How does a binder grip a surface that is oily in one place and charged in the next? The site considered here, on the BREX-3 system P-loop-containing protein BrxF from Clostridia, sets a leucine and a phenylalanine among basic side chains, near a loop rich in acids. A partner must cover the nonpolar groups while compensating any charge it takes out of water. The binder is a nanobody, numbered sequentially along its chain, as is the target. All structures and binding effects described here are computed, not measured.

Target sequence: MKEKVMGATFKFSSMNKVEIEKLMKPLILCVRQDKITSYISEYNVLSVNGLLSKNLLRYEFDKRSIFITDEFNKIIDNINDPILIKDFEILFDPAFQLDVLKLFIMANRKKRVTVLWCGKYKNGRLIFAEPEYEDYKSYNISDYDISCIV

Starting nanobody: QVQLVESGGGLVQAGGSLRLSCTASGRTFSIKEMAWFRQAPGKERDRVSAILSVDNTTWYHDSVKGRFTISRDNAKNTVYLQMNSLKPEDTAVYYCAALLFPRRKSDPPSSYWGQGTQVTVSS

Computed backbone of the complex, before any changes:
Amino acid sequence: MKEKVMGATFKFSSMNKVEIEKLMKPLILCVRQDKITSYISEYNVLSVNGLLSKNLLRYEFDKRSIFITDEFNKIIDNINDPILIKDFEILFDPAFQLDVLKLFIMANRKKRVTVLWCGKYKNGRLIFAEPEYEDYKSYNISDYDISCIV
Amino acid sequence: QVQLVESGGGLVQAGGSLRLSCTASGRTFSIKEMAWFRQAPGKERDRVSAILSVDNTTWYHDSVKGRFTISRDNAKNTVYLQMNSLKPEDTAVYYCAALLFPRRKSDPPSSYWGQGTQVTVSS
């Protein structure tokens, strides 16, 4: 019999630090950064947009989808864990054809990763952008090996 | 839509200098990155230099580092390529390109190219 429960959602206000530390990783935080400062104070911050954009400058526009995962992994490799990932809107560019949550899950296999979600949470889903935009994404949290904190 | 117009190409002797300009018009606030490419007859197109709109971070191909400088004038929506110490190997058609932020699904393509400007460096 296969277990169907993978990802789950938890209210930040209902949990203490010990309970949060026991959750399945990576953690996806949909709370304001100022509310979680004490929890993440030891994390090394990775702001993705700027770093990844700079690393991609050498590639022709149409070739970047080939190298995007490798360039992201290089950034992860160069930062000591635990890592707080923030500012990653660039990853949703439709040209890259990435499953962004899967990318974070894979990074978490290498180093302890927590993510400050750059979009919104609604009804069991992590959302980026709006449906009329080409970079729109909606992820069903239960389909992923993650713990989402709202 | 974004339109790109290059200017400043021409004939120059080796060791000389030229400054290329690329002026953008239309929805220029959407431009994420501007780049220069070049293509000599019978050769593949080469990426020469690029500049990010957000903070003016630059990149140069190794073959032009120290000789070429990319810069931007935001008030004029213009990107420049200052080319110094020119060599015959720099002879090519130079193209300006722009990469835009992701757009509405109904919008046109996310990258745009100019028609190019010829640079010829004589011995």
């Amino acid at each position: 019999m296969k277990e169907k429960v993978m990802g789950a959602t938890f209210k930040f206000s209902s949990m203490n630090k010990v309970e949060i530390e026991k959750l399945m990783k990576p953690l996806i935080l949909c709370v304001r950064q100022d509310k979680i400062t004490s929890y993440i104070s030891e994390y090394n911050v990775l702001s993705v947009n700027g770093l990844l954009s700079k690393n991609l400058l050498r590639y022709e526009f149409d070739k970047r989808s080939i190298f995007i995962t490798d360039e992201f992994n290089k950034i992860i490799d160069n930062i000591n864990d635990p890592i707080l990932i923030k500012d990653f809107e660039i990853l949703f560019d439709p040209a890259f054809q990435l499953d962004v949550l899967k990318l974070f899950i894979m990074a978490n296999r290498k180093k302890r990763v927590t993510v400050l979600w750059c979009g919104k949470y609604k009804n069991g889903r992590l959302i980026f952008a709006e449906p009329e935009y080409e970079d729109y994404k909606s992820y069903n949290i239960s389909d992923y090996d993650i713990s989402c904190i709202v | 839509q974004v339109q790109l117009v290059e200017s400043g190409g021409g004939l120059v002797q080796a060791g000389g200098s030229l400054r290329l300009s690329c002026t953008a018009s239309g929805r220029t606030f959407s431009i994420k990155e501007m780049a220069w490419f070049r293509q000599a007859p019978g050769k593949e197109r080469d990426r020469v230099s690029a500049i990010l709109s957000v903070d003016n971070t630059t990149w140069y191909h190794d073959s032009v580092k120290g000789r070429f400088t990319i810069s931007r004038d935001n008030a004029k929506n213009t990107v420049y390529l200052q080319m110094n110490s020119l060599k015959p190997e720099d002879t090519a058609v130079y193209y300006c390109a722009a990469l835009l932020f992701p757009r509405r699904k109904s919008d046109p393509p996310s990258s745009y190219w100019g028609q190019g400007t010829q640079v010829t460096v004589s011995s």

In the starting model, the nanobody's CDR1, CDR2 and framework meet the target from Ser53 to Arg64, while CDR3 reaches both Phe61 and the acidic loop from Pro131 to Asp135. Each variant is made from, and compared with, the best design so far, called the incumbent. Substitutions always refer to the nanobody.

Is predicted binding gained or reduced with Val54Ile/Pro108Ser?

Prediction: Gained, and this variant becomes the incumbent. Neither position 54 in CDR2 nor 108 in CDR3 touches the target steadily, before or after. Elsewhere, the binder's Ala50 meets target Leu57 and its Arg103 forms a salt bridge with Glu134, while its Arg45 loses a bridge to Glu60 and its Ala97 leaves Phe61. This exchange does not clearly explain the gain.

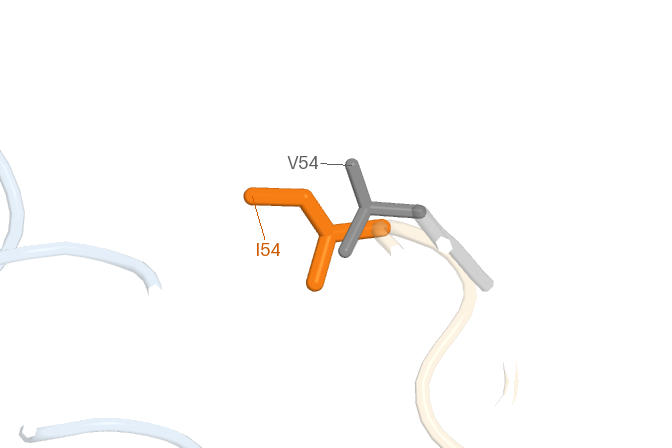
Val54Ile, with no target residue near enough to draw; close-ups show the old side chain in gray, the new in orange and target residues in blue. Only one of the repeated predictions is pictured each time, with dashes for its possible hydrogen bonds; the discussion ignores those that don't recur across predictions.

Does Trp59Tyr/Arg104His make for a better or a worse predicted binder?

Prediction: A worse binder, so the incumbent stays. In CDR2, tyrosine lies against target Leu57 and Arg58 as tryptophan does. In CDR3, Arg104 rests on target Tyr133, whereas histidine touches both Tyr133 and Glu132. The binder's Ala50 loses Leu57. A shorter, mostly neutral histidine may suit the acidic loop less well, though the two substitutions are not separated.

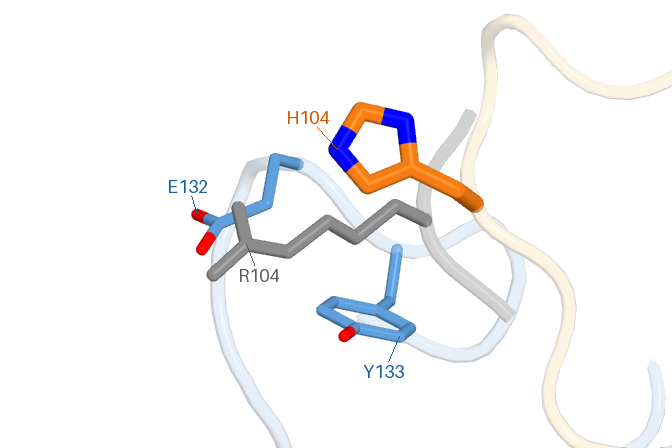
Arg104His beside target Glu132 and Tyr133.

Would one anticipate the Thr57Ser/Pro102Val variant to bind less well than the incumbent?

Prediction: No; better binding is anticipated, and both substitutions are carried forward. Serine keeps threonine's contact from CDR2 to target Lys54. In CDR3, Pro102 only grazes target Asp135, but valine nestles against Asp93, Pro94, Glu134 and Asp135. That fuller fit is a plausible source of the gain.

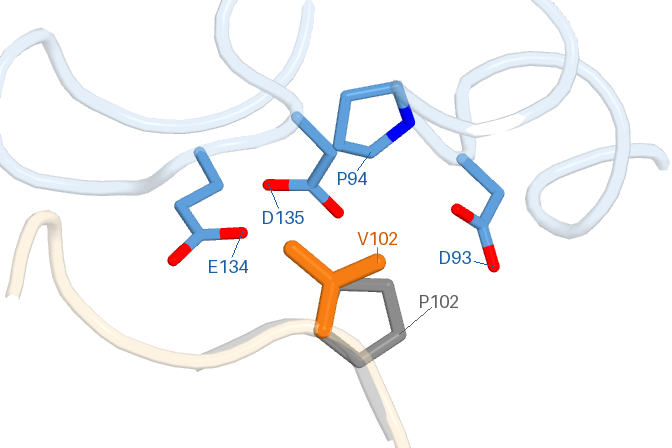
Pro102Val among target Asp93, Pro94, Glu134 and Asp135.

With Ala50Val/Arg103Val, does computed binding rise or fall?

Prediction: It falls sharply, and the variant is dropped. Position 50 in CDR2 still touches target Leu57, and position 103 in CDR3 keeps its main-chain hydrogen bond to Glu134. However, Glu33 in the binder's CDR1 loses contact with Leu57. The bulkier Val50 may crowd that spot, or a branched Val103 may strain the loop, but the contacts say little about so large a loss.

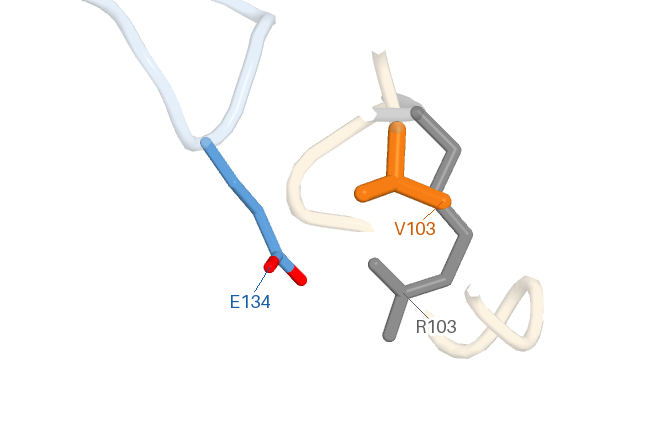
Arg103Val next to target Glu134.

Is the nanobody expected to be a better or a worse binder with Trp59Tyr/Arg103Gly/Ser106Gly?

Prediction: Neither; it stays comparable, and the incumbent is retained. Tyr59 again covers target Leu57 and Arg58. CDR3 rearranges its backbone hydrogen bonds: position 103 switches from target Glu134 to Asp135, Gly106 bonds to Glu132 where serine merely brushes Glu134, and the binder's Arg104 and Asp107 bond to Glu134. Against this, the binder's Lys32 loses a salt bridge to Asp93, its Glu33 leaves Phe61, and its framework Arg47 loses a bond to the Arg58 backbone. Tyr59 seems tolerable, which casts suspicion on His104 in the earlier pairing.

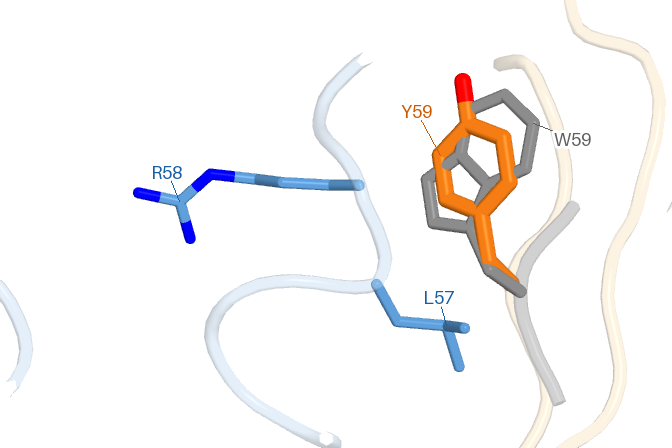
Trp59Tyr against target Leu57 and Arg58.

Should weaker binding be anticipated from Glu33Asp/Ile54Val than from the incumbent?

Prediction: Yes, far weaker, and neither substitution is kept. The binder's Glu33 lies across target Leu57 and Phe61 and forms a salt bridge with Arg64. Aspartate has the same charge but is one methylene shorter, and makes no steady contact. Position 54, by now touching target Asn49 and Gly50, does so with either side chain. The binder's Lys32 bridge to Asp93 and Arg47 bond to Arg58 also disappear. Lost reach at 33 is the likeliest cause.

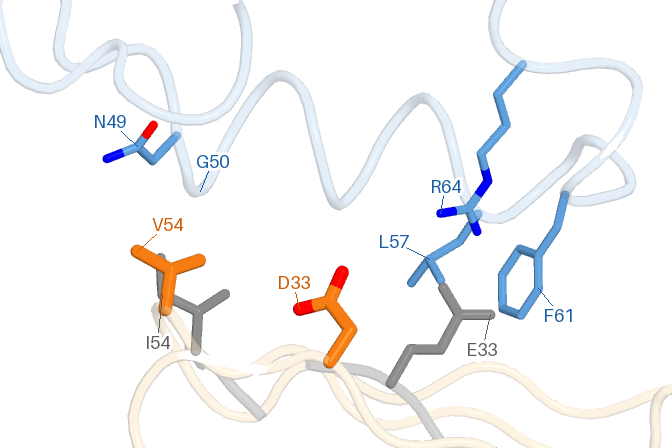
Glu33Asp and Ile54Val with target Asn49, Gly50, Leu57, Phe61 and Arg64.

Is modelled binding gained or reduced with Ser57Arg/Val102Phe/Lys105Pro?

Prediction: Greatly reduced, so the incumbent stands. The complex cannot be modelled with confidence, leaving only the old contacts to reason from. Arginine at 57 would bring a positive charge near target Lys54, and phenylalanine would put a rigid ring where Val102 fits. The binder's Lys105, in CDR3, hydrogen-bonds to the backbones of target Pro131 and Glu132 and lies along Glu132 to Glu134; proline lacks both its long side chain and its backbone NH. Any of these could be responsible.

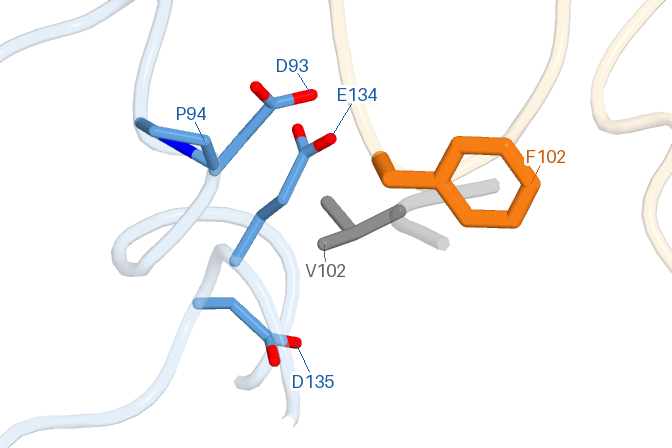
Val102Phe, laid onto the earlier design's pose, with target Asp93, Pro94, Glu134 and Asp135.

Does Glu33Asp/Leu99Pro yield a better or a worse binder in the predictions?

Prediction: A much worse binder, which is discarded. No reliable bound arrangement emerges. In the incumbent, Glu33 and the CDR3 residue Leu99 both touch target Phe61. Shortening one and turning the other into a backbone-restricting proline probably uncovers that ring and weakens the pairing with target Arg64.

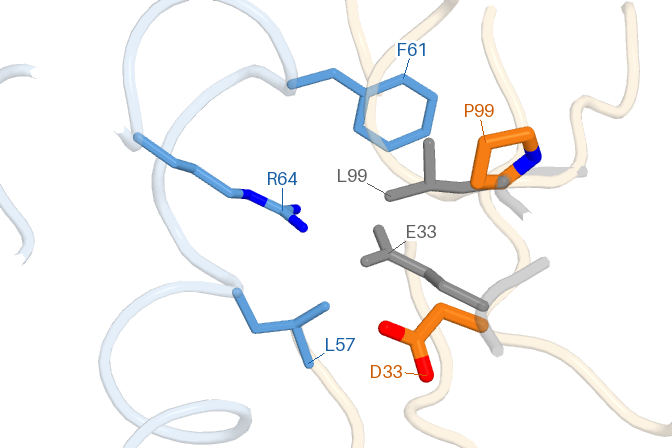
Glu33Asp and Leu99Pro, placed on the earlier design's pose, with target Leu57, Phe61 and Arg64.

Would one anticipate Leu52Gln/Arg104Lys to bind less well than the incumbent?

Prediction: Yes, weaker binding is anticipated, and the incumbent remains. Leu52 in CDR2 spans target Ser53, Lys54 and Leu57, while the polar glutamine keeps only Ser53. Arg104 rests on target Tyr133 and here forms a salt bridge with Glu132; lysine touches both but makes no bridge. Both nonpolar cover and the guanidinium group's geometry may matter.

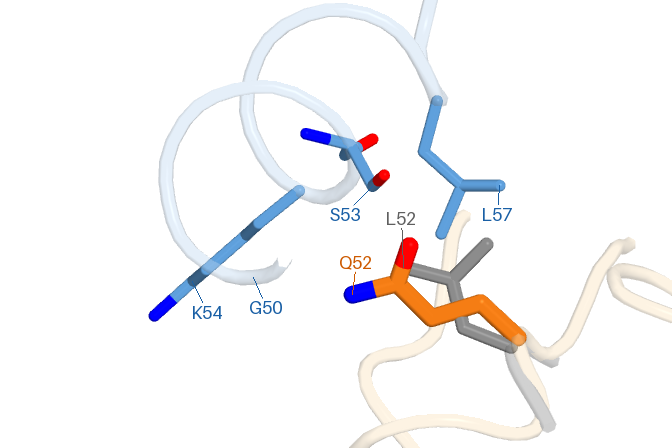
Leu52Gln near target Gly50, Ser53, Lys54 and Leu57.

Does Lys32Val/Glu33Trp raise or lower predicted binding?

Prediction: It lowers it greatly, and the variant is set aside. Its placement on the target is uncertain. The substitutions remove both CDR1 salt bridges, from Lys32 to target Asp93 and from Glu33 to target Arg64. Tryptophan might seem suited to target Leu57 and Phe61, but it is probably too bulky and offers Arg64 no countercharge.

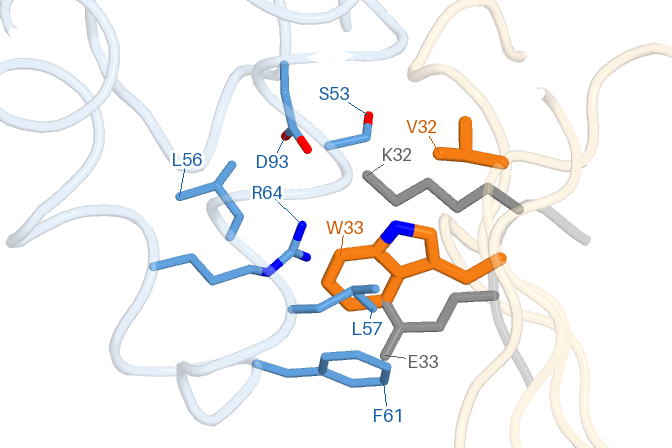
Glu33Trp and Lys32Val with target Ser53, Leu56, Leu57, Phe61, Arg64 and Asp93.

Would you judge Arg103Asn/Arg104Ile to give a better or a worse computed binder?

Prediction: A worse binder, so both arginines stay. The backbone at 103 trades its hydrogen bond with target Glu134 for one with Asp135. Ile104 has no bridge to Glu132 and scarcely reaches Tyr133. The binder's Val102 also loses Glu134, its Lys105 the bond to Pro131, and its Lys32 the bridge to Asp93. Removing two positive charges appears to loosen the hold on the acidic loop.

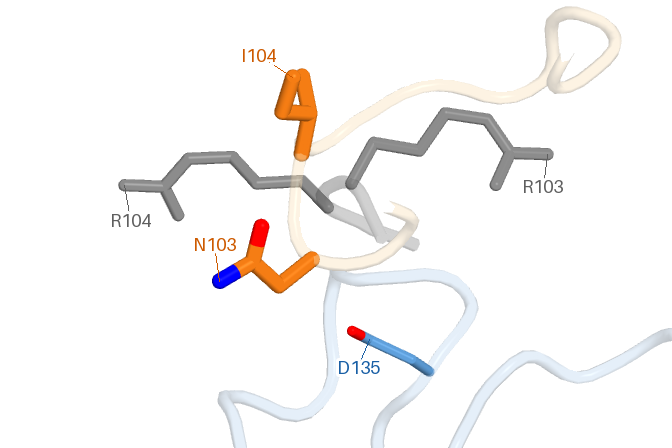
Arg103Asn and Arg104Ile near target Asp135, with the old binder laid onto the new pose.

Is the Ser57Arg/Arg104Tyr variant expected to bind less well than the incumbent?

Prediction: Yes, far less well, and it is not kept. The model gives no trustworthy complex. Tyrosine cannot reproduce the salt bridge from Arg104 to target Glu132, and Arg57 would again crowd target Lys54 with like charge. Either explanation is plausible.

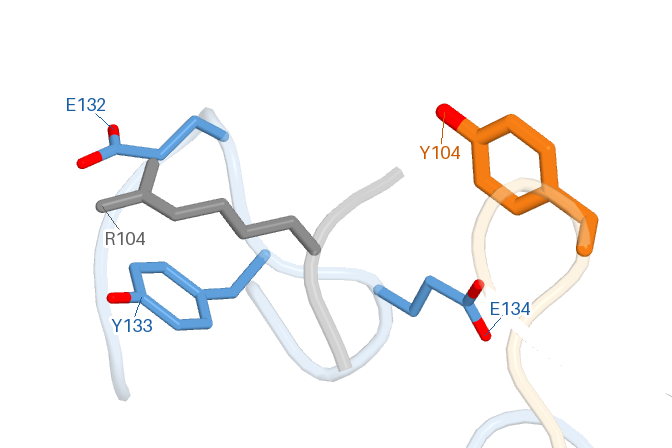
Arg104Tyr, superimposed on the earlier design's pose, with target Glu132, Tyr133 and Glu134.

Is computed binding gained or reduced with Glu33Tyr/Arg104Asn?

Prediction: Reduced by a wide margin, leaving the incumbent in place. The binding geometry is unresolved. Both replacements are neutral, so the incumbent's salt bridges to target Arg64 and Glu132 cannot form, which probably weakens the hold on both halves of the site.

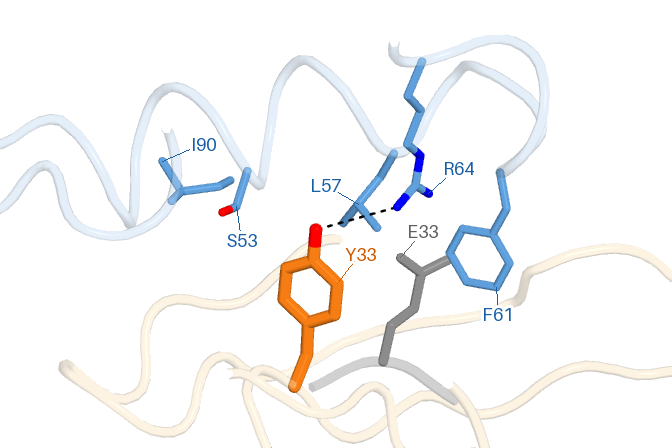
Glu33Tyr with target Ser53, Leu57, Phe61, Arg64 and Ile90.

Does Val102Arg/Ser108Gly/Pro109Gly turn this into a better or a worse predicted binder?

Prediction: A better binder, and the new incumbent. Arg102 gives up valine's contacts with target Asp93, Pro94 and Glu134, lying instead against Phe128, Tyr133 and Asp135 and forming a salt bridge with Asp135. A long cation suits this mix of rings and acid, and may outweigh the loss of the binder's Lys32 bridge to Asp93 and Ala50 contact with Leu57. Positions 108 and 109 make no steady contact before or after, though the glycines could help CDR3 settle.

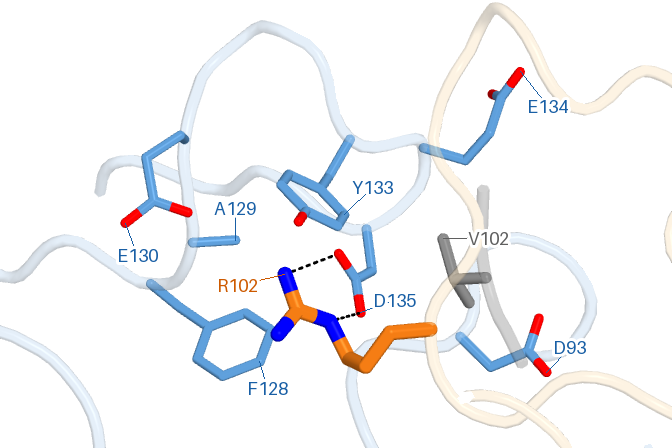
Val102Arg amid target Asp93, Phe128, Tyr133, Asp135 and their neighbors.

Would one anticipate Lys32Leu/Asp55Gly/Phe101Leu to bind less well than the incumbent?

Prediction: Yes, weaker binding is anticipated, and the incumbent is kept. Leu32 settles on target Ile90, where lysine only skims Ile90 and Asp93. Gly55 in CDR2 loses a faint contact with target Lys54, and Leu101 in CDR3 touches Glu89 and Ile90 as phenylalanine does. The binder's Arg102 gains Ala129 but no longer lies against Tyr133 and Asp135, while its Arg103 leaves Glu134 and bridges to Asp93. This shift of CDR3 may explain the loss.

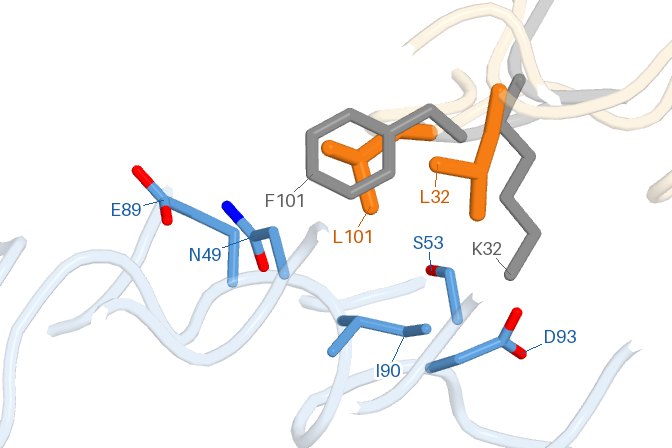
Phe101Leu and Lys32Leu with target Asn49, Ser53, Glu89, Ile90 and Asp93.

The best design overall differs from the start by Val54Ile/Thr57Ser/Pro102Arg/Pro108Gly/Pro109Gly. It is predicted to bind far better than the starting nanobody, and its interface is modelled with confidence.

Final nanobody: QVQLVESGGGLVQAGGSLRLSCTASGRTFSIKEMAWFRQAPGKERDRVSAILSIDNSTWYHDSVKGRFTISRDNAKNTVYLQMNSLKPEDTAVYYCAALLFRRRKSDGGSSYWGQGTQVTVSS

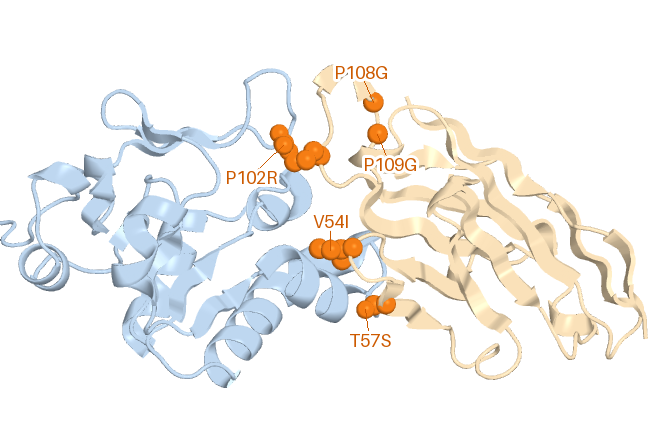
The whole final complex, with the target in pale blue, the binder in pale orange and side chains that differ from the start as orange spheres.

Against this target, the predictions favor glutamate at binder position 33, long enough to cross Leu57 and Phe61 and pair with Arg64. They favor nonpolar cover around it: Leu52 and an aromatic residue at 59 on target Leu57, Leu99 on Phe61, and Phe101 on Glu89 and Ile90. The binder's Arg47 holds the target backbone from Leu57 to Tyr59, with a small residue at 57 beside target Lys54.

At the acidic loop, they favor long, positive side chains: Arg102 against target Phe128, Tyr133 and Asp135, Arg104 on Tyr133, and Lys105 along Pro131 to Glu134. Position 103 appears to work largely through its backbone. Because substitutions always come in groups, individual blame remains an inference, but the predictions argue against replacing Glu33 or Arg104, enlarging Ala50, making 52 polar, placing arginine at 57, or introducing proline at 99 or 105.